# Side-chain requirements of a nanobody against archaeal ribonuclease P protein component 4

The site considered here, on archaeal ribonuclease P protein component 4, posed a mixed chemical problem. Its helices, strands and loops present hydrophobic side chains among polar and charged ones, so a binder must cover nonpolar surface while compensating any polar group it removes from water.

Target sequence: MKPRVRQIAMERMQILIDNAITNAKSDPELSQRQAFLARRISTRHKIRMPYHLRLVFCKKCKSFIAPGINSRIRLGRASVKSIRISCNLCGHTYRKIIPQ

Starting nanobody (VHH) sequence: EVQLVESGGGVVQPGGSLRLSCAASGFTSILHKDEWVRQAPGKGPEWVSSIIGFLGIILYADSVKGRFTISRDNSKNTLYLQMNSLRPEDTALYYCARGPVVDPSGGGGGSAYSSQGTLVTVSS

This is the structural model for those sequences.
Amino acid sequence: MKPRVRQIAMERMQILIDNAITNAKSDPELSQRQAFLARRISTRHKIRMPYHLRLVFCKKCKSFIAPGINSRIRLGRASVKSIRISCNLCGHTYRKIIPQ
Amino acid sequence: EVQLVESGGGVVQPGGSLRLSCAASGFTSILHKDEWVRQAPGKGPEWVSSIIGFLGIILYADSVKGRFTISRDNSKNTLYLQMNSLRPEDTALYYCARGPVVDPSGGGGGSAYSSQGTLVTVSS
């Protein structure tokens, strides 16, 4: 894939997820459509979504889970470099590493 | 492209306080990690604090916990570091950085941006 096409696709995914999070409280249906479109860009161009964008999708059910609205995020206890994410849609709780 | 400009450094007595600011300009997104890093004379870089606003996560180095507070004003796209109970060992060049949350398993992240730095000197 051409580097310019990849760059544009990455930028579009970022803008869509940014908007999806921003709209998640006021317009949940638009928020979900924006997140879905971002995922569609990822699959259509066969580009793995960057880690920071993947953090707002549930590891188990793959739904968009806007932080603080469709998910709960807490710091890990003994490991300050991890977060605990609870998906409010499917109930799954899991950990992700946030490196320093 | 993002540009980061910091301010607020200076000379302060032990036990004093300073507030550092880091204003971001250019393309802005809420999907990033903001950090403060310091480098004391003759030493390597030392991570101080991170804020990942879109996740609601704030982290501190053990050496500054309870004394320093990181915050961000989204409307001004500005990162802050409130430094209280300053000690001579806090003397360093302080700079801010912005980048993605990267994969710990070795996957490279996106671009990172950093400021030039502002000198903080804590002495009598």
């Amino acid at each position: 894939m051409k580097p310019r096409v990849r760059q544009i696709a990455m930028e579009r995914m970022q803008i869509l997820i940014d908007n999806a999070i921003t709209n998640a409280k006021s317009d949940p249906e638009l928020s979900q459509r924006q997140a879905f479109l971002a995922r569609r860009i990822s699959t259509r161009h066969k580009i793995r979504m960057p880690y920071h964008l993947r953090l707002v999708f549930c590891k188990k059910c793959k739904s968009f889970i806007a932080p603080g609205i469709n998910s709960r995020i807490r710091l890990g206890r003994a490991s300050v470099k991890s977060i605990r994410i609870s998906c409010n849609l499917c109930g799954h709780t899991y950990r992700k590493i946030i490196p320093q | 492209e993002v540009q980061l400009v910091e301010s607020g450094g200076g000379v302060v007595q032990p036990g004093g306080s300073l507030r550092l600011s880091c204003a971001a300009s250019g393309f802005t997104s809420i999907l990033h990690k903001d950090e403060w890093v310091r480098q004391a004379p003759g030493k390597g870089p030392e991570w101080v604090s991170s804020i990942i606003g879109f996740l609601g996560i704030i982290l501190y180095a053990d050496s500054v916990k309870g004394r320093f507070t990181i915050s961000r004003d989204n409307s001004k796209n500005t990162l802050y570091l409130q430094m209280n109970s300053l000690r001579p060992e806090d003397t360093a060049l302080y700079y801010c950085a912005r980048g993605p949350v990267v994969d710990p398993s070795g996957g490279g992240g996106g671009s990172a941006y950093s400021s030039q730095g502002t000198l903080v000197t804590v002495s009598s």

Each mutant was made from the current lead, initially the starting design, and ranked against it. All structures and binding changes were computational predictions, not experimental observations. Numbering runs sequentially along each chain and follows no antibody scheme. Mutations are always in the binder, whose complementarity-determining regions are abbreviated CDR1 to CDR3.

## 1. Ile30→His

Ile30, in CDR1, rested against target Ile21 and hydrogen-bonded through its backbone to target Asp18. The mutation left the binder's predicted affinity essentially unchanged, and Ile30 was retained. His30 only grazed Asp18, which suggested that the isoleucine's packing was dispensable.

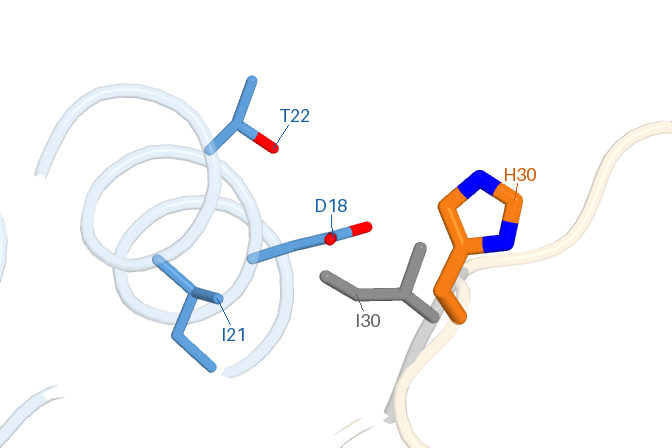
Ile30→His, with the old side chain in gray, the new one in orange, and target Asp18, Ile21 and Thr22 in blue. Each close-up shows one of several predicted models, with close polar atoms joined by dashes; some don't hold up in repeat predictions, and the text doesn't count them.

## 2. Leu59→Asn

Leu59, at the far end of CDR2, lay against Leu75 on a target strand. The affinity prediction was a steep decline from the current lead. The mutant could not be placed reliably on the target. Asparagine is close to leucine in size, but its polar amide was probably a poor partner for this aliphatic surface.

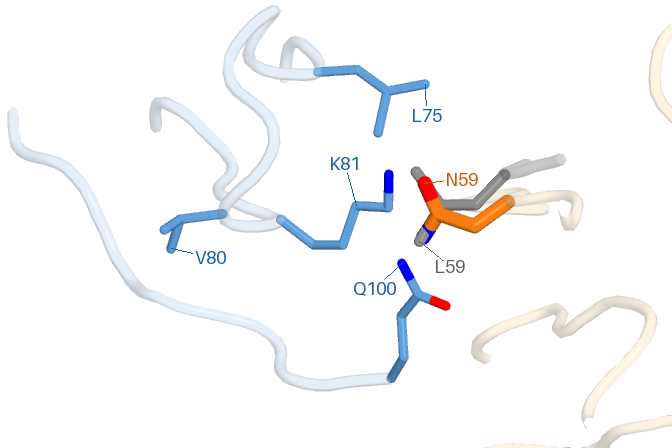
Leu59→Asn, shown with target Leu75, Val80, Lys81 and Gln100.

## 3. Leu31→His

Leu31 of CDR1 nestled among the target's helical residues Ile17, Asp18 and Leu53. Compared with the current lead, the histidine mutant was predicted to bind far worse. Its binding geometry was uncertain. A flat, polar imidazole presumably could not replace a branched hydrocarbon in this largely nonpolar space.

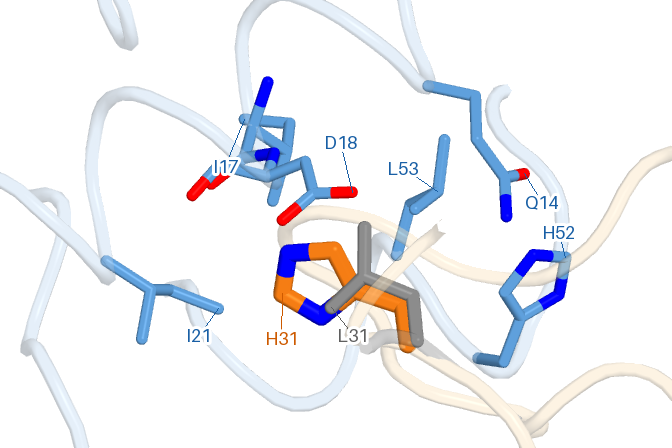
Leu31→His superimposed on the current lead's pose, with target Ile17, Asp18, Ile21 and Leu53.

## 4. Val102→Leu

Val102, in CDR3, made only marginal contact with target Tyr51 and Pro99. Lengthening it to leucine lowered the predicted affinity, and the mutation was not kept. No dependable pose emerged, and the valine's sparse contacts did not explain the loss.

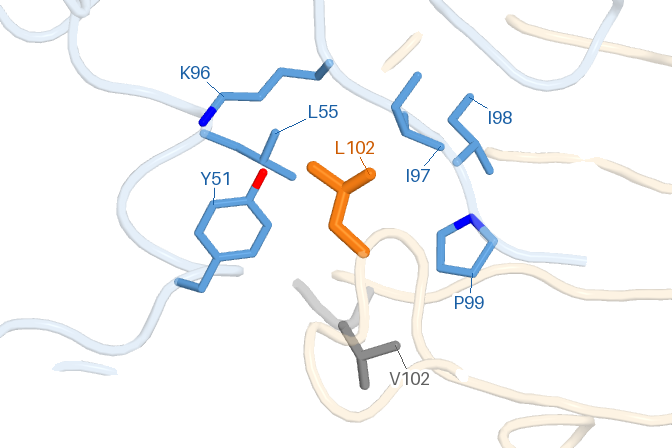
Val102→Leu, shown with target Tyr51, Ile97, Ile98 and Pro99.

## 5. Ser29→Lys

Ser29 of CDR1 hydrogen-bonded to Gln14 and Asp18, a turn apart on a target helix. The computed result for lysine was a decline in affinity from the current lead. The complex was too poorly defined to assign contacts. Although lysine could in principle pair with Asp18, its long chain probably could not reproduce the hydroxyl's close-range bonding.

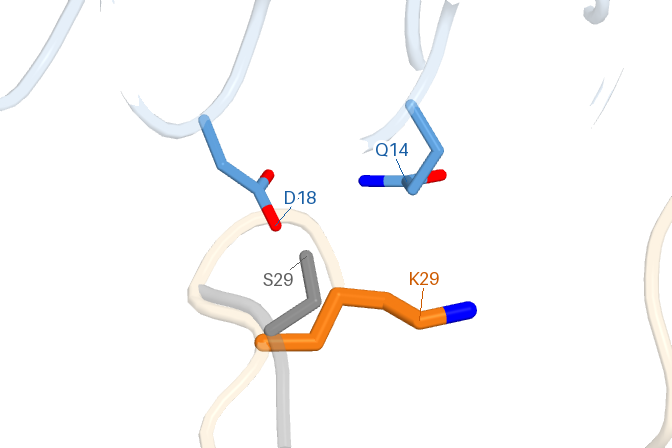
Ser29→Lys beside target Gln14 and Asp18.

## 6. Leu31→Phe

Phenylalanine replaced the leucine that packed against target Ile17, Asp18 and Leu53. Against the current lead, modelled binding was much weaker, and no pose could be trusted. Because phenylalanine is also hydrophobic, the result pointed to a requirement for size and shape at this position.

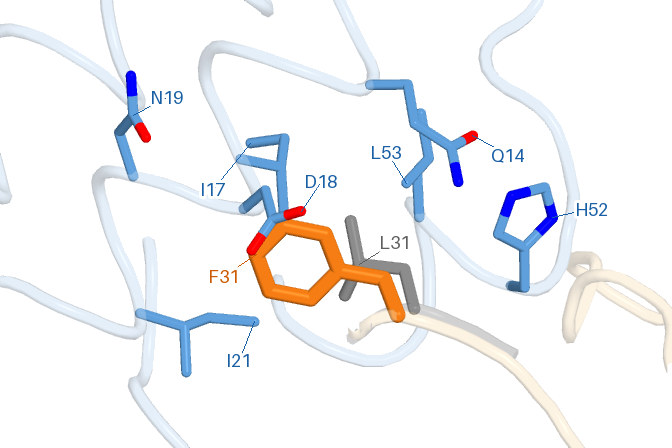
Leu31→Phe overlaid on the current lead's pose, with target Gln14, Ile17, Asp18 and Leu53.

## 7. Ile30→Arg

Arginine replaced the isoleucine whose side chain met target Ile21 and whose backbone bonded to target Asp18. This kept predicted affinity about the same, so the current lead stood.

Arg30 formed a salt bridge with Asp18 and both hydrogen-bonded to and packed against target Thr22, while binder Trp47 gained contact with target Lys81. The new polar interactions may only have repaid the lost contacts and the cost of desolvating and ordering an arginine.

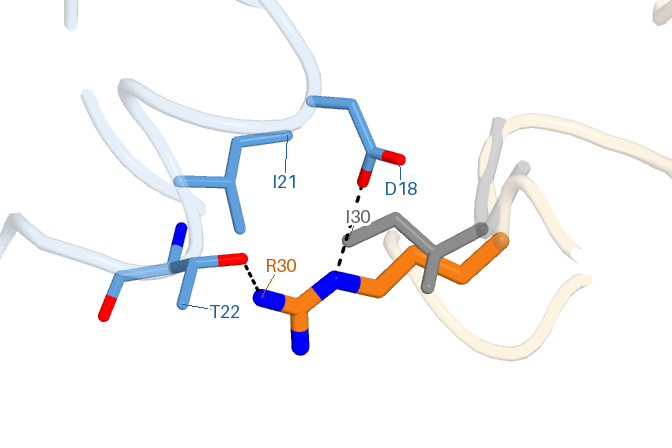
Ile30→Arg, shown with target Asp18, Ile21 and Thr22.

## 8. Pro104→Asp

The ring of Pro104, in CDR3, touched target Tyr51, Ile97 and Pro99. The prediction for aspartate was a fall in affinity relative to the current lead.

Asp104 lay against target Pro50 and Tyr51 and hydrogen-bonded to the Tyr51 backbone, but did not reach Ile97 or Pro99. Binder Asp103 also lost its packing against Tyr51. The new bond apparently did not make up for the proline's nonpolar contacts, or perhaps its stiffening of the loop.

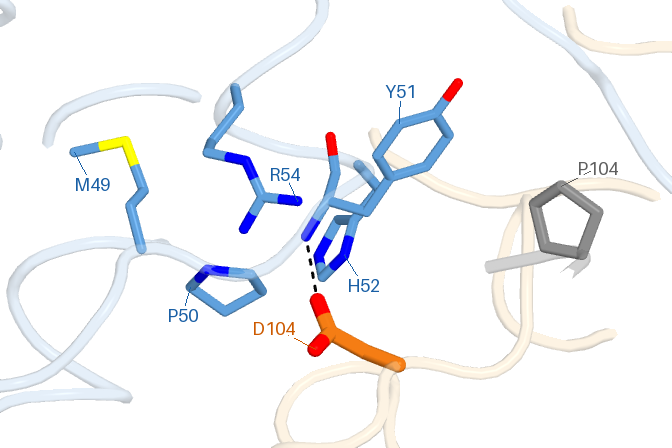
Pro104→Asp, with the earlier binder superimposed on the mutant's pose, near target Pro50, Tyr51, His52 and Arg54.

## 9. Ser29→Leu

Leucine took the place of the serine that bonded to target Gln14 and Asp18. Relative to the current lead, expected binding was far worse. No reliable arrangement of the complex was obtained. Leucine's side chain cannot form hydrogen bonds, and it may also have screened these polar residues from water.

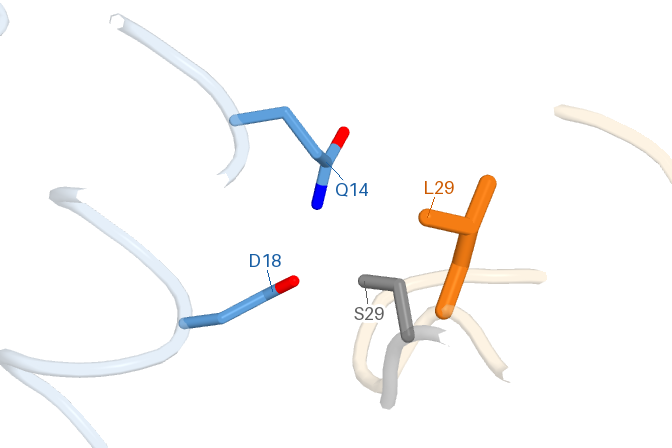
Ser29→Leu beside target Gln14 and Asp18.

## 10. Val101→Asn

Val101 of CDR3 sat against target Tyr51, Leu55 and Ile98. Converting it to asparagine sharply lowered predicted affinity and left the binder's placement unresolved. The likely cause was the cost of burying an amide among mostly hydrophobic side chains.

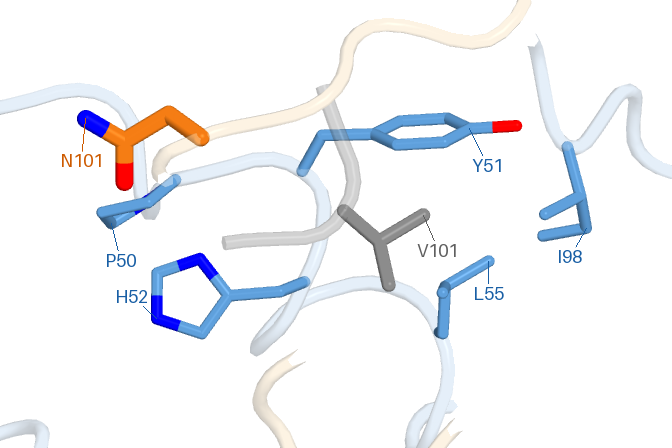
Val101→Asn overlaid on the current lead's pose, with target Tyr51, His52, Leu55 and Ile98.

## 11. Leu55→Phe

The binder's own Leu55, in CDR2, contacted Ile73 on a target strand. The computed outcome was a large drop in affinity from the current lead, which was still the starting design. The mutant had no well-defined pose. Its larger, rigid ring may not have fitted the space that leucine occupied.

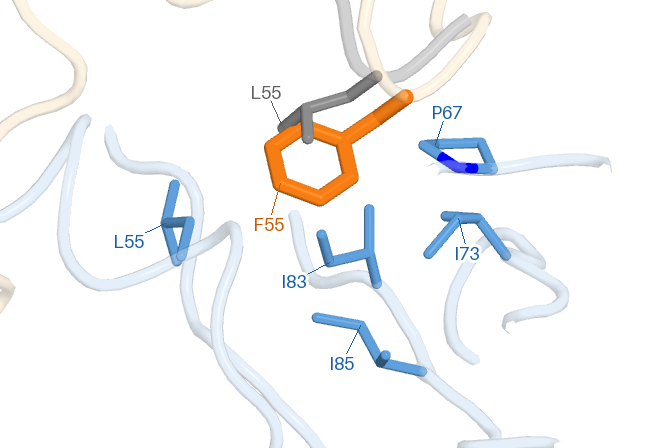
Binder Leu55→Phe, shown with target Leu55, Pro67, Ile73, Ile83 and Ile85.

## 12. Val102→Glu

Glutamate replaced the CDR3 valine that brushed target Tyr51 and Pro99. Set against the current lead, this mutant was predicted to bind better, and Glu102 was carried forward.

Glu102 itself still scarcely reached those residues. Elsewhere, binder Trp47 gained packing against target Lys81, and binder Ile52 against target Ile98. The benefit may have been indirect, through a small shift in how the nanobody sat, since the glutamate's own contacts did not account for it.

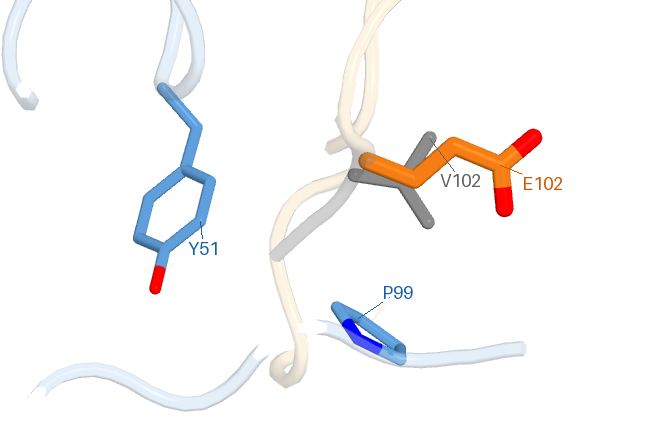
Val102→Glu, shown with target Tyr51 and Pro99.

## 13. Ser111→Phe

Ser111 followed the glycine run of CDR3 and had no persistent contact with the target. Phenylalanine here raised the predicted affinity and joined Glu102 in the current lead. Phe111 made no lasting target contact either, so the interface offered no explanation. An effect on the conformation of the loop was possible but untested.

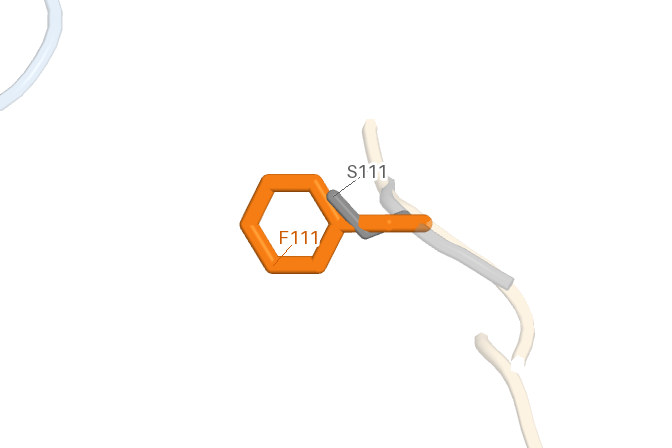
Ser111→Phe, with no target residue near enough to be drawn.

## 14. Ser29→Arg

In the current lead, Ser29 still hydrogen-bonded to target Gln14 and Asp18. The affinity prediction for arginine was a decline, and serine was retained.

Arg29 packed against Gln14 without the serine's hydrogen bonds. Binder Ile30 exchanged its backbone bond to Asp18 for simple packing, binder Leu31 gained contact with target Ile21, and binder Leu59 lost contact with target Ile98. The long side chain seemed to disrupt the polar network around Asp18, despite its complementary charge.

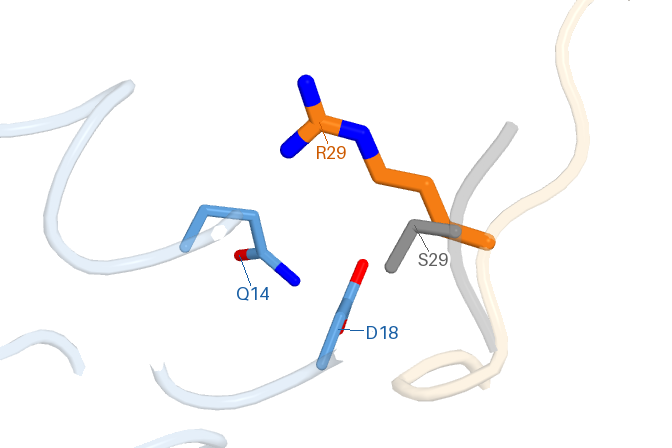
Ser29→Arg beside target Gln14 and Asp18.

## 15. Ser29→Pro

Proline was substituted for the same serine, the partner of target Gln14 and Asp18. In comparison with the current lead, computed binding was far poorer, and the complex could not be modelled with confidence. Proline lacks both the hydroxyl and a backbone NH, and its ring may additionally have distorted CDR1.

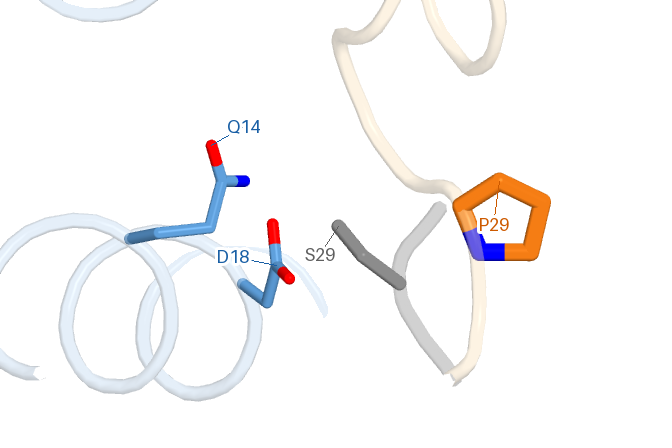
Ser29→Pro beside target Gln14 and Asp18.

## 16. Phe54→Tyr

Phe54 of CDR2 leaned on Val56 in a target helix. Adding a hydroxyl to its ring raised the predicted affinity, and this mutant became the current lead.

Tyr54 kept the Val56 contact and hydrogen-bonded to the backbone of target His52, although binder Val101 lost its packing against target Ile98. The gain plausibly came from adding a polar bond while preserving the ring's existing contact.

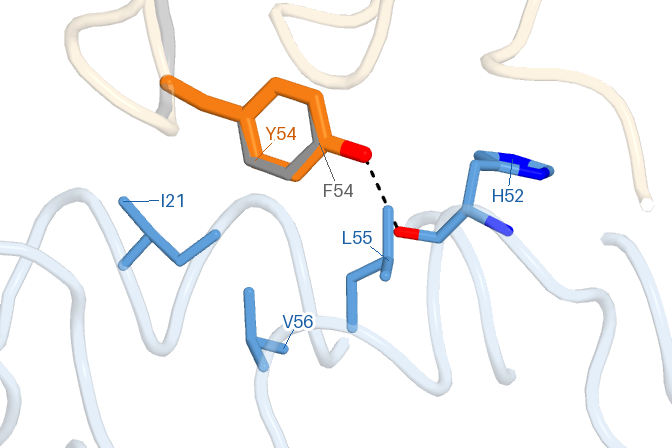
Phe54→Tyr, shown with target Ile21, His52, Leu55 and Val56.

## 17. Leu31→Tyr

Leu31 now touched target Gln14 as well as Ile17, Asp18 and Leu53. The modelled result for tyrosine was a severe loss of affinity from the current lead, with no credible pose. Together with the histidine and phenylalanine mutants, this suggested that the site excluded aromatic rings regardless of their polarity.

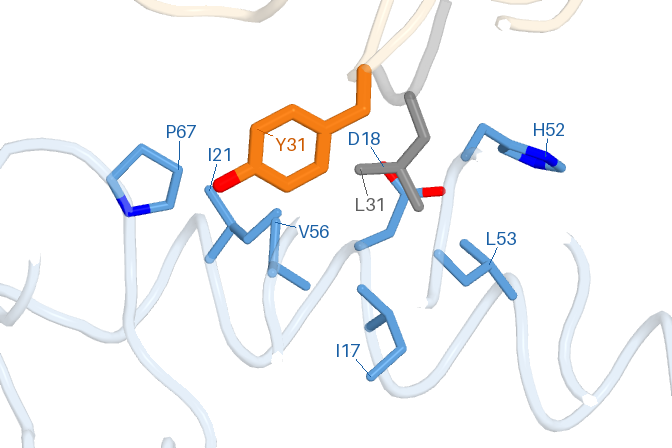
Leu31→Tyr superimposed on the current lead's pose, with target Ile17, Asp18, Ile21, His52 and Leu53.

## 18. Glu102→Pro

Glu102 lay at the fringe of target Tyr51 and Pro99. Versus the current lead, the proline mutant was predicted to bind about equally well, and glutamate was kept. Pro102 packed against Pro99. Since an uncharged residue served comparably, negative charge was probably not essential here.

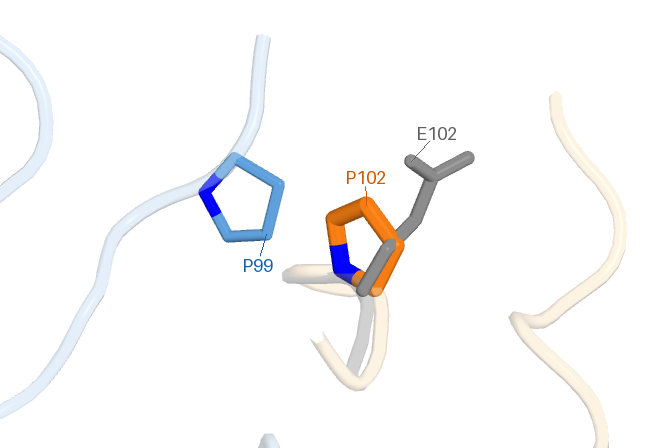
Glu102→Pro beside target Pro99.

## The final design and the preferences of the target

The best design overall carried Phe54→Tyr/Val102→Glu/Ser111→Phe. It was predicted to bind far better than the starting nanobody, and its interface was modelled with confidence.

Final sequence: EVQLVESGGGVVQPGGSLRLSCAASGFTSILHKDEWVRQAPGKGPEWVSSIIGYLGIILYADSVKGRFTISRDNSKNTLYLQMNSLRPEDTALYYCARGPVEDPSGGGGGFAYSSQGTLVTVSS

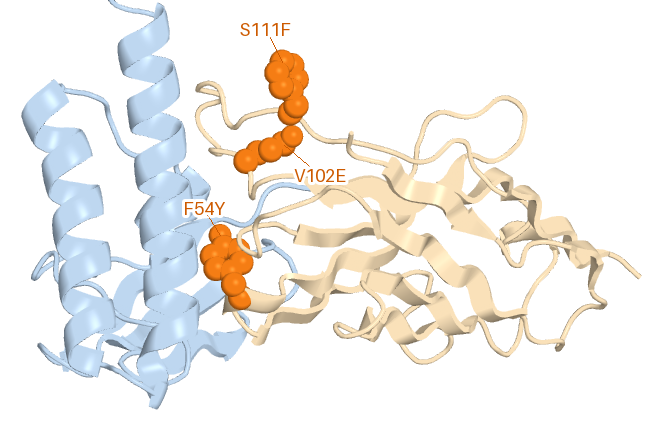
The whole final complex, with the target in pale blue, the binder in pale orange, and the side chains of Phe54→Tyr/Val102→Glu/Ser111→Phe as orange spheres.

The predictions favored an interface carried by closely fitted aliphatic side chains: binder Leu31 against target Ile17 and Leu53, binder Leu55 and Leu59 against target Ile73 and Leu75, and binder Val101 against target Tyr51 and Leu55. Aromatic rings at binder positions 31 and 55, and asparagine at 59 and 101, were strongly disfavored. Binder Pro104, against target Tyr51, Ile97 and Pro99, was preferred to aspartate.

Among polar contacts, the predictions favored well-placed hydroxyls. The small binder Ser29, bonded to target Gln14 and Asp18, outranked lysine and arginine and far outranked leucine and proline. Binder Tyr54 combined packing against target Val56 with a bond to the target His52 backbone. New polar bonds that came at the expense of existing contacts, as at binder positions 30 and 104, brought no predicted gain.

Elsewhere on the binder, position 30 tolerated histidine or arginine, position 102 favored glutamate or proline and disfavored leucine, and position 111 favored phenylalanine over serine without any steady contact with the target.